Engineer: Which surface does this nanobody cover on its target, a SnoaL-like domain-containing protein from Favolaschia claudopus?

Target: MTIKATLESKQLQNAHAFLALMSVPDFDGVAELLAPNFMLEFFPESLSPPGGKHALNGKETVKFFKRATDDVFEYIVYLPPLYTFQGPDAVVIHVKSEGMTKSQRKYENEYMYTFQFSGEKIVKLGQFVDSKYYAEFFGAGGVAAAGACDSDA

Starting nanobody: QVQLVESGGGSVQAGGSLRLSCAASGTIDDIAEFGWFRQAPGKEREGVAALNTYFDVGYYADSVKGRFTVSLDNAKNTVYLQMNSLKPEDTALYYCAASKIPRSFGRGPKSYAYWGQGTQVTVSA

Modelled complex:
């Protein structure tokens, strides 16, 4: 196995590890997969309210997903990928999730995850969701609003 | 129906290594998770490691993290537990388990429907 072929295998393993560890969840394990300059971007942009944050660094990403499991989801698990594509320093995974909210609503969404790598570490991640499903499920503000509950209305 | 047969147990000095095997057969194509559990005399059965088959990713109890590695050989339908830097506290009867439901490890042994008979691991001081 060449050095290049070994790196591509490790990059695919780390994309898989991200999804598996998010499903546990193991947020310390997730953090170890991320490069120091990691950025997550949420898509489609039309789901982000004006002035809303749609890009997160590594620490913000871990906090965001931890709050989702603390406040919103009883559990959420990623299912076997529908499609996987790998190129130089990149992996794209088409995947579905299944879960349950703490309010006992079934959650079944669909994603395109685009992973970009620096060496073996994930340096950029795009999360594209089924926008119709996501918006109907959470409404404006997404999962963060569902957990935070804005009572000042 | 799923059959699980463990092997590879035995006695070893502290600091040594053992590799456990779990041969799986039957209706195994839809197994979501394999688990390794252990039970010492007078103790409850506890989770040691699990393998997510959706992504081929292992995860571990804190007490074994960094020392134990779980893996799957799809060609042989065999799950392995590589145990390194063994300690006397690792002495236990080790069980292989399987579940057709993901996240079973975090829900404890009751979430696993299929079990092997166990293999004894003894670590001498």
């Amino acid at each position: 196995m060449t050095i290049k072929a070994t790196l591509e295998s490790k990059q695919l393993q780390n994309a898989h590890a991200f999804l598996a560890l998010m499903s546990v969840p193991d947020f310390d394990g997730v953090a170890e997969l991320l490069a120091p300059n990691f950025m997550l971007e949420f898509f489609p942009e039309s789901l982000s309210p004006p002035g809303g944050k749609h890009a997160l660094n590594g620490k913000e990403t871990v906090k965001f997903f931890k709050r989702a499991t603390d406040d919103v989801f009883e559990y959420i698990v990623y299912l076997p990928p529908l499609y996987t594509f790998q190129g130089p320093d990149a992996v794209v995974i088409h995947v579905k999730s299944e879960g349950m909210t703490k309010s006992q609503r079934k959650y079944e969404n669909e994603y395109m995850y685009t992973f970009q790598f620096s060496g073996e570490k994930i340096v950029k991640l795009g999360q594209f969701v089924d926008s119709k499903y996501y918006a109907e499920f959470f409404g404006a503000g997404g999962v963060a609003a569902a957990g935070a509950c804005d009572s000042d209305a | 129906q799923v059959q699980l047969v463990e092997s590879g147990g035995g006695s070893v000095q502290a600091g040594g290594s053992l590799r456990l095997s779990c041969a799986a057969s039957g209706t195994i194509d839809d197994i979501a998770e394999f688990g390794w559990f252990r039970q010492a005399p007078g103790k409850e059965r506890e989770g040691v490691a699990a393998l997510n088959t959706y992504f081929d990713v292992g995860y571990y109890a804190d007490s074994v993290k960094g020392r134990f590695t779980v893996s799957l050989d799809n060609a042989k339908n065999t799950v392995y537990l590589q145990m390194n830097s063994l300690k006397p506290e690792d002495t236990a009867l080790y069980y292989c388990a399987a579940s057709k439901i993901p996240r079973s490890f975090g829900r404890g042994p009751k979430s696993y429907a299929y079990w092997g008979q166990g293999t004894q691991v003894t670590v001498s001081a």

Analyst: A largely nonpolar patch, comprising a helix from His16 to Val24 and a strand and loop from Glu74 to Pro81. The binder's CDR2 contributes Tyr54, Phe55, Val57 and Tyr59, and CDR3 adds Pro102 and Arg103, numbered sequentially along the chain. All structures and binding effects here are predictions, not experimental findings.

Engineer: Would you expect Y54L, F55A and Y59M together to destabilise the complex?

Analyst: Yes, likely severely. The original rings cover the target's Leu79 and Pro80, the area around Leu19, and Val24, respectively. No reliable pose remains, and the trial cannot apportion blame.

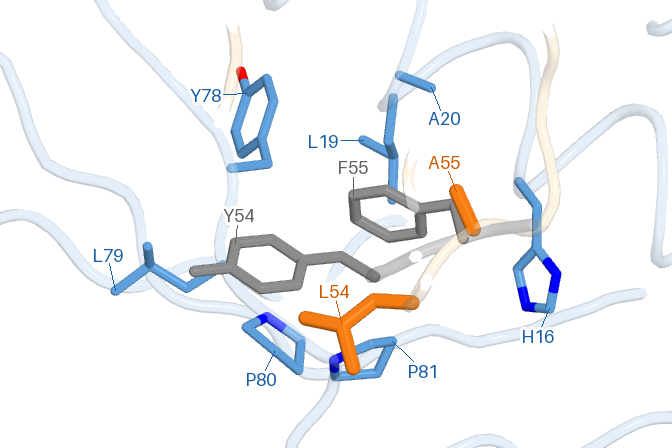
F55A and Y54L overlaid on the earlier pose near Leu19 and Pro80, with old side chains gray, new ones orange and target residues blue. Throughout, dashed lines are the polar contacts of just the one model drawn; the description keeps to bonds found in a majority of the models.

Engineer: Does Y54L alone keep, gain or lose binding?

Analyst: It likely loses a great deal. Tyr54 rests against the target's Leu79 and Pro80, whereas leucine gives no dependable pose. Being hydrophobic seems insufficient here.

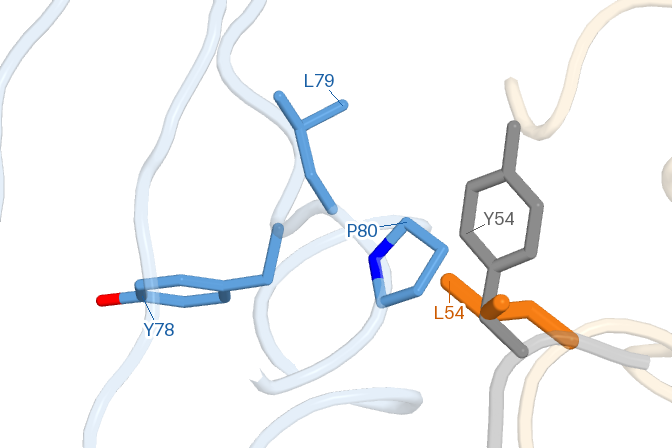
Y54L beside the target's Leu79 and Pro80.

Engineer: Should Y54K count as a gain-of-binding variant?

Analyst: No, a large loss is predicted, with the pose uncertain. Lysine's flexible, charged chain is presumably a poor substitute for a ring against that nonpolar loop.

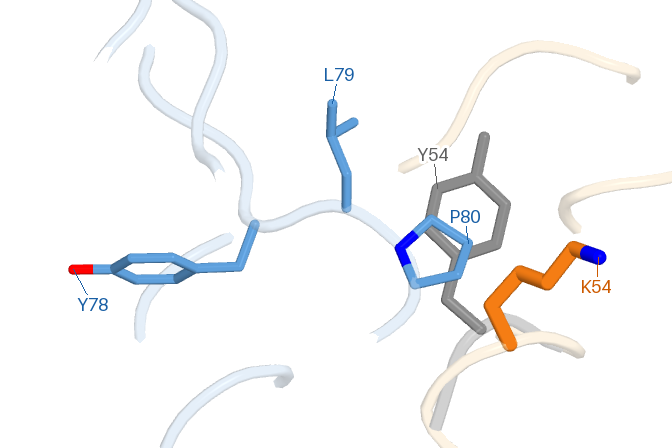
Y54K overlaid near the target's Leu79 and Pro80.

Engineer: Would F55T destabilise the complex?

Analyst: Very much so, in the prediction. Phe55 bridges the target's helical His16, Leu19 and Ala20 to Tyr78 and Pro81. Threonine yields no settled pose and is probably too short to span them.

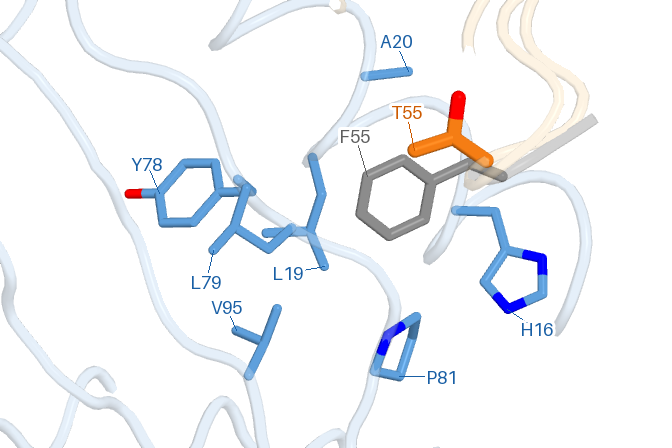
F55T overlaid near the target's His16, Leu19 and Tyr78.

Engineer: How is binding expected to respond to R103H?

Analyst: It likely weakens. Arg103 hydrogen-bonds to the backbone of the target's Ser23 and Val24 while lying against Tyr75 and Val77. Histidine, shorter and usually neutral, may be unable to do both, and its placement is uncertain.

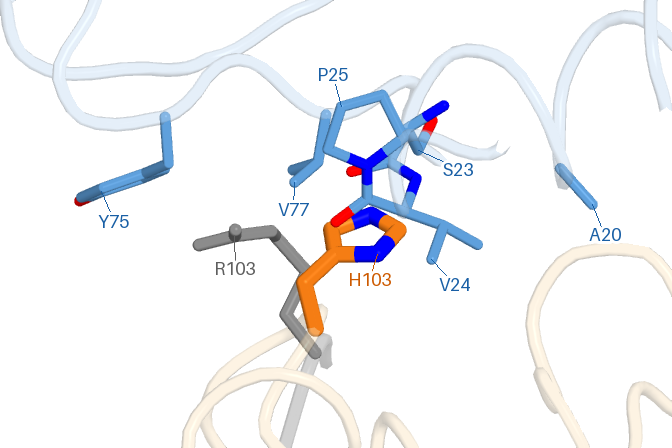
R103H near the target's Ser23, Val24 and Tyr75.

Engineer: Do Y54I, F55P and V57A together gain binding?

Analyst: No, predicted binding drops sharply, with no trustworthy pose. Both rings go, and Val57, which meets the target's His16, Ala17 and Ala20, is shortened. The individual effects cannot be separated.

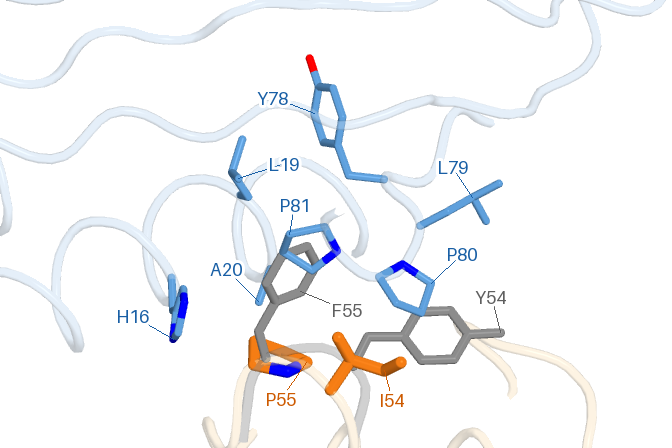
F55P and Y54I overlaid near the target's Leu19 and Pro80.

Engineer: Would Y54N, P102S and R103M destabilise the complex?

Analyst: Yes, likely greatly, and no clear pose emerges. Polar residues replace Tyr54 and Pro102, which touches the target's Val77, while methionine cannot donate arginine's hydrogen bonds. Any of these could contribute.

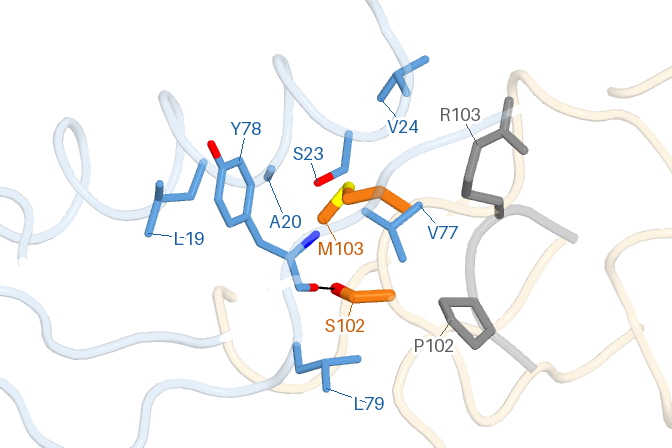
R103M and P102S near the target's Ser23, Val24 and Val77.

Engineer: Does F55L keep, gain or lose binding?

Analyst: It likely loses heavily, with no secure pose. Leucine preserves the greasy character, so the gap between the target's Leu19 and Tyr78 appears to need the ring's size and flatness too.

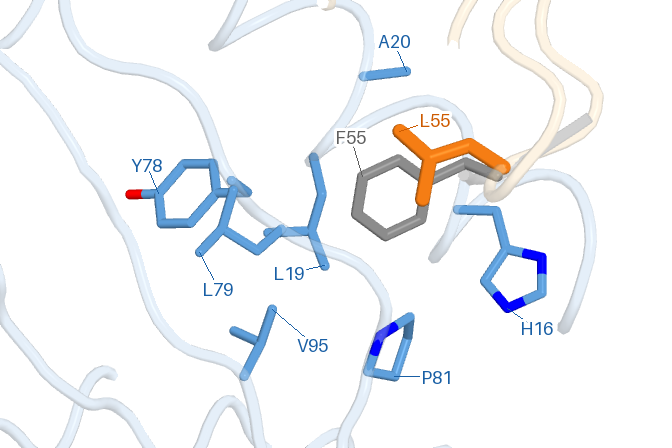
F55L overlaid near the target's Leu19, Tyr78 and Pro81.

Engineer: Is Y54D a gain-of-binding variant?

Analyst: No, the computed loss is large and the pose unresolved. Aspartate offers a charge where tyrosine offers a broad face, and the target's Leu79 and Pro80 cannot neutralise it.

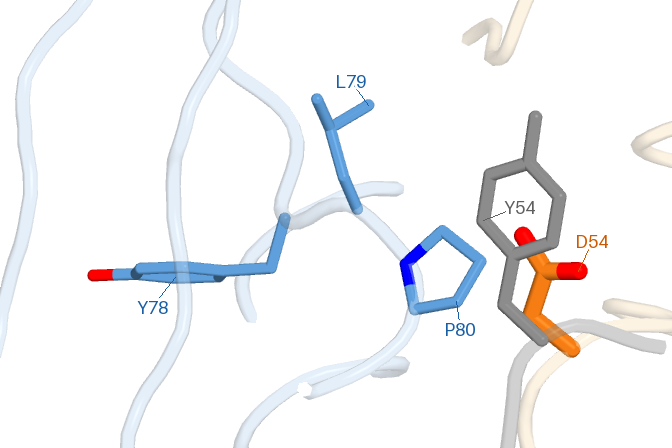
Y54D beside the target's Leu79 and Pro80.

Engineer: Would you expect S104G, in CDR3, to destabilise the complex?

Analyst: No, the complex is likely stabilised, and this becomes the working design. Ser104 has no lasting target contact, while glycine just grazes Val24. The binder's Tyr59 picks up the target's Leu21, although Arg103 lets go of Val77. Removing the side chain may help the loop settle.

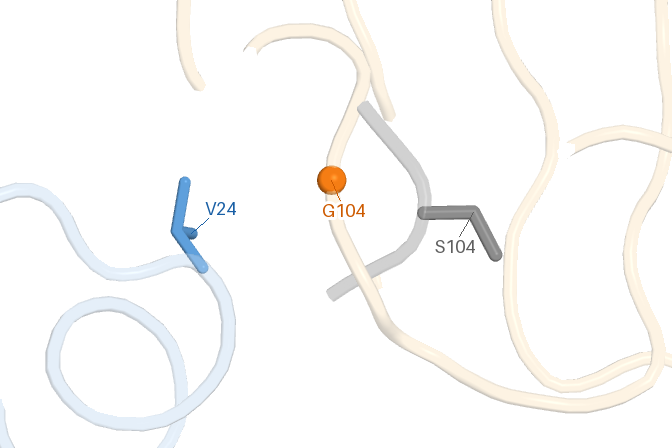
S104G near the target's Val24, with the old binder overlaid on the new pose.

Engineer: From there, what is expected of G104Y?

Analyst: Likely a large loss of binding. Glycine's faint touch on the target's Val24 gives way to an undetermined pose. There may be no room for a ring, or the loop may need flexibility.

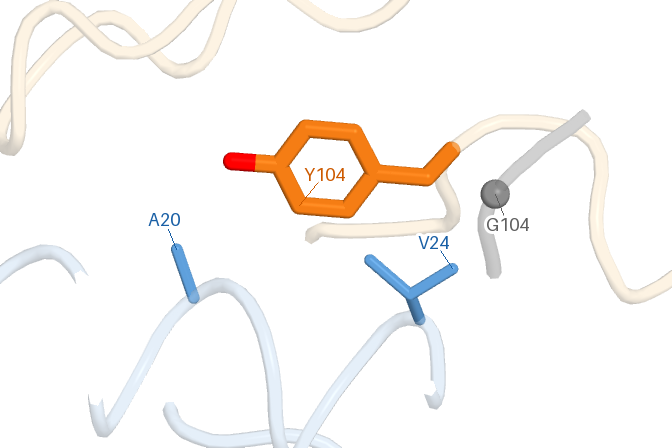
G104Y near the target's Ala20 and Val24.

Engineer: Does R107L, also in CDR3, gain binding?

Analyst: No, it is predicted to lose binding. Arg107 brushes the target's Val24, Glu74 and Tyr75, while leucine holds no consistent contact. Arginine's reach, or its charge near Glu74, may be useful.

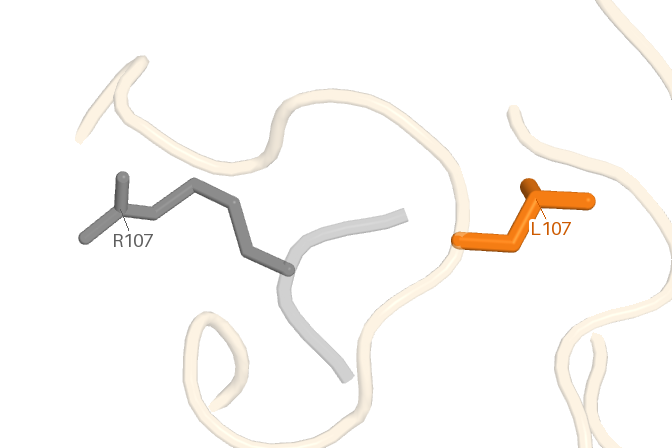
R107L, with the old binder overlaid on the new pose and no target residue close enough to draw.

Engineer: Would V57F, Y59W and G104M destabilise the complex?

Analyst: Yes, likely badly, leaving no credible pose. All three enlarge residues facing the target's helix, Val57 at Ala17 and Ala20, Tyr59 at Leu21 and Val24, and Gly104 at Val24. Crowding is plausible, but no single mutation is isolated.

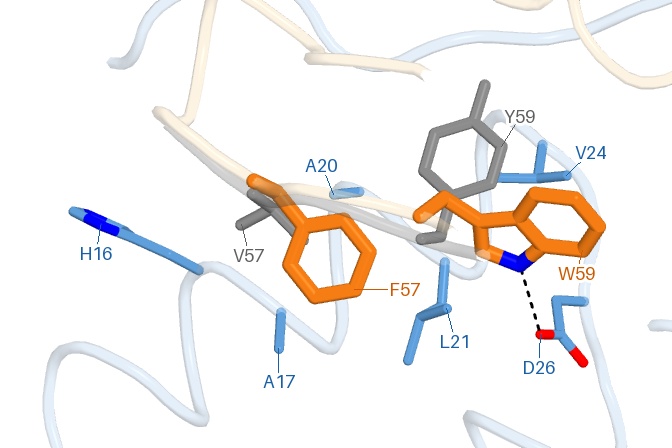
V57F and Y59W near the target's Ala17, Ala20 and Leu21.

Engineer: Does Y54A keep, gain or lose binding?

Analyst: It likely loses binding, so Tyr54 stays. Alanine retains the target's Pro80 but gives up Leu79, and the binder's Ile101 picks up Tyr75. The penalty is milder than with leucine, lysine or aspartate in the starting design, perhaps because a methyl group removes contact without adding an awkward shape or charge.

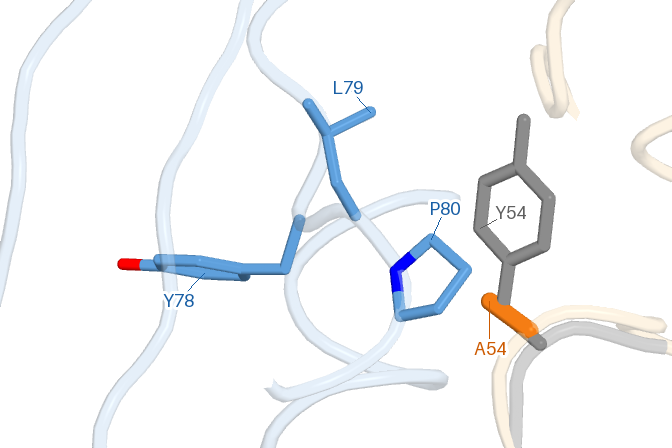
Y54A beside the target's Leu79 and Pro80.

Engineer: Should P102L count as a gain-of-binding variant?

Analyst: Yes, a gain is predicted, and it joins S104G in the working design. Leucine, like proline, sits against the target's Val77. The binder's Lys65 forms a salt bridge with the target's Asp26, while Tyr59 loses Leu21. The local contact alone does not explain the gain.

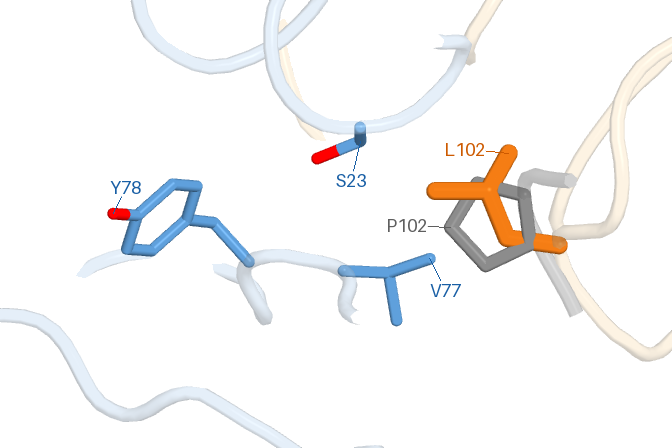
P102L beside the target's Val77.

Engineer: Would Y54D, F55M and V57P destabilise the complex?

Analyst: Yes, likely drastically, with no convincing pose. They alter the CDR2 contacts with both the target's helix and its loop around Pro80. Y54D is already very costly alone, so this says little about the others.

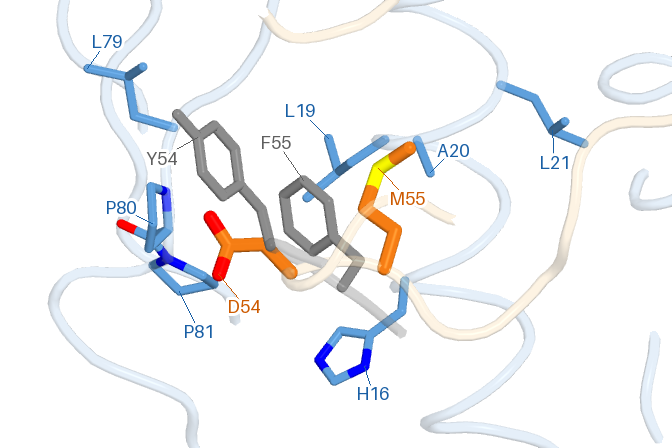
F55M and Y54D overlaid near the target's Leu19 and Pro80.

Engineer: What about Y59L with L102P and P109G?

Analyst: Together they likely gain binding, and all are kept. Leu59 meets the target's Leu21 where tyrosine met Val24, the restored Pro102 still touches Val77, and position 109 makes no persistent contact either way. Phe55 gains a backbone hydrogen bond to the target's His16, and Arg103 one to Val24's backbone. The Lys65 salt bridge disappears, as does a hydrogen bond from Arg107 to the backbone of the target's Glu74. No single mutation can be credited.

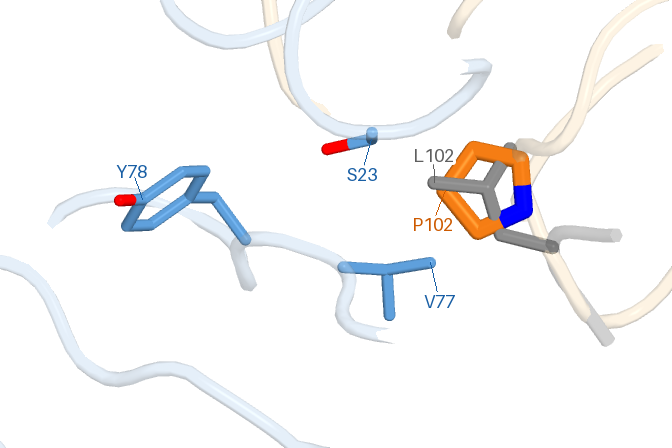
L102P beside the target's Val77.

Engineer: Which design is best overall?

Analyst: That one, carrying Y59L, S104G and P109G. Its modelled interface is confident, and it is predicted to bind far better than the start.

Final nanobody: QVQLVESGGGSVQAGGSLRLSCAASGTIDDIAEFGWFRQAPGKEREGVAALNTYFDVGLYADSVKGRFTVSLDNAKNTVYLQMNSLKPEDTALYYCAASKIPRGFGRGGKSYAYWGQGTQVTVSA

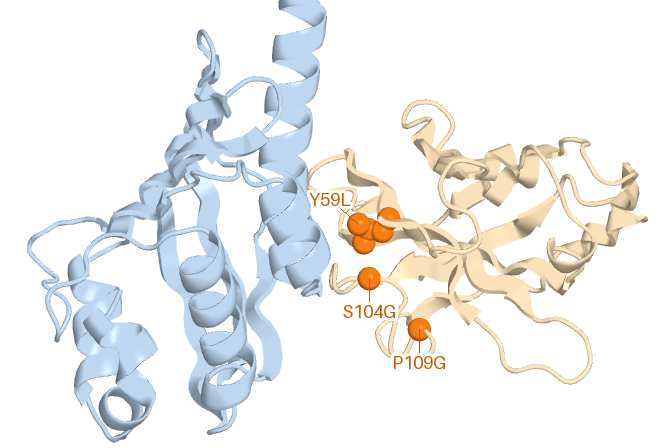
The final complex, with the target pale blue, the binder pale orange and side chains differing from the start as orange spheres.

Engineer: So what does this target want from a binder?

Analyst: The predictions favor aromatic rings in CDR2, with Tyr54 against the target's Leu79 and Pro80, and Phe55 between its helix and Tyr78 and Pro81. Compact Val57 and Leu59 lie along the helix, joined by Asn52 at the target's Ala20, though none is tested alone. In CDR3 they favor nonpolar proline or leucine at 102 against Val77, arginine at 103 to hydrogen-bond with the backbone of Ser23 and Val24, glycine at 104, and arginine over leucine at 107. They argue against trading either ring for an aliphatic or polar side chain, placing charge at 54, or adding bulk at 104.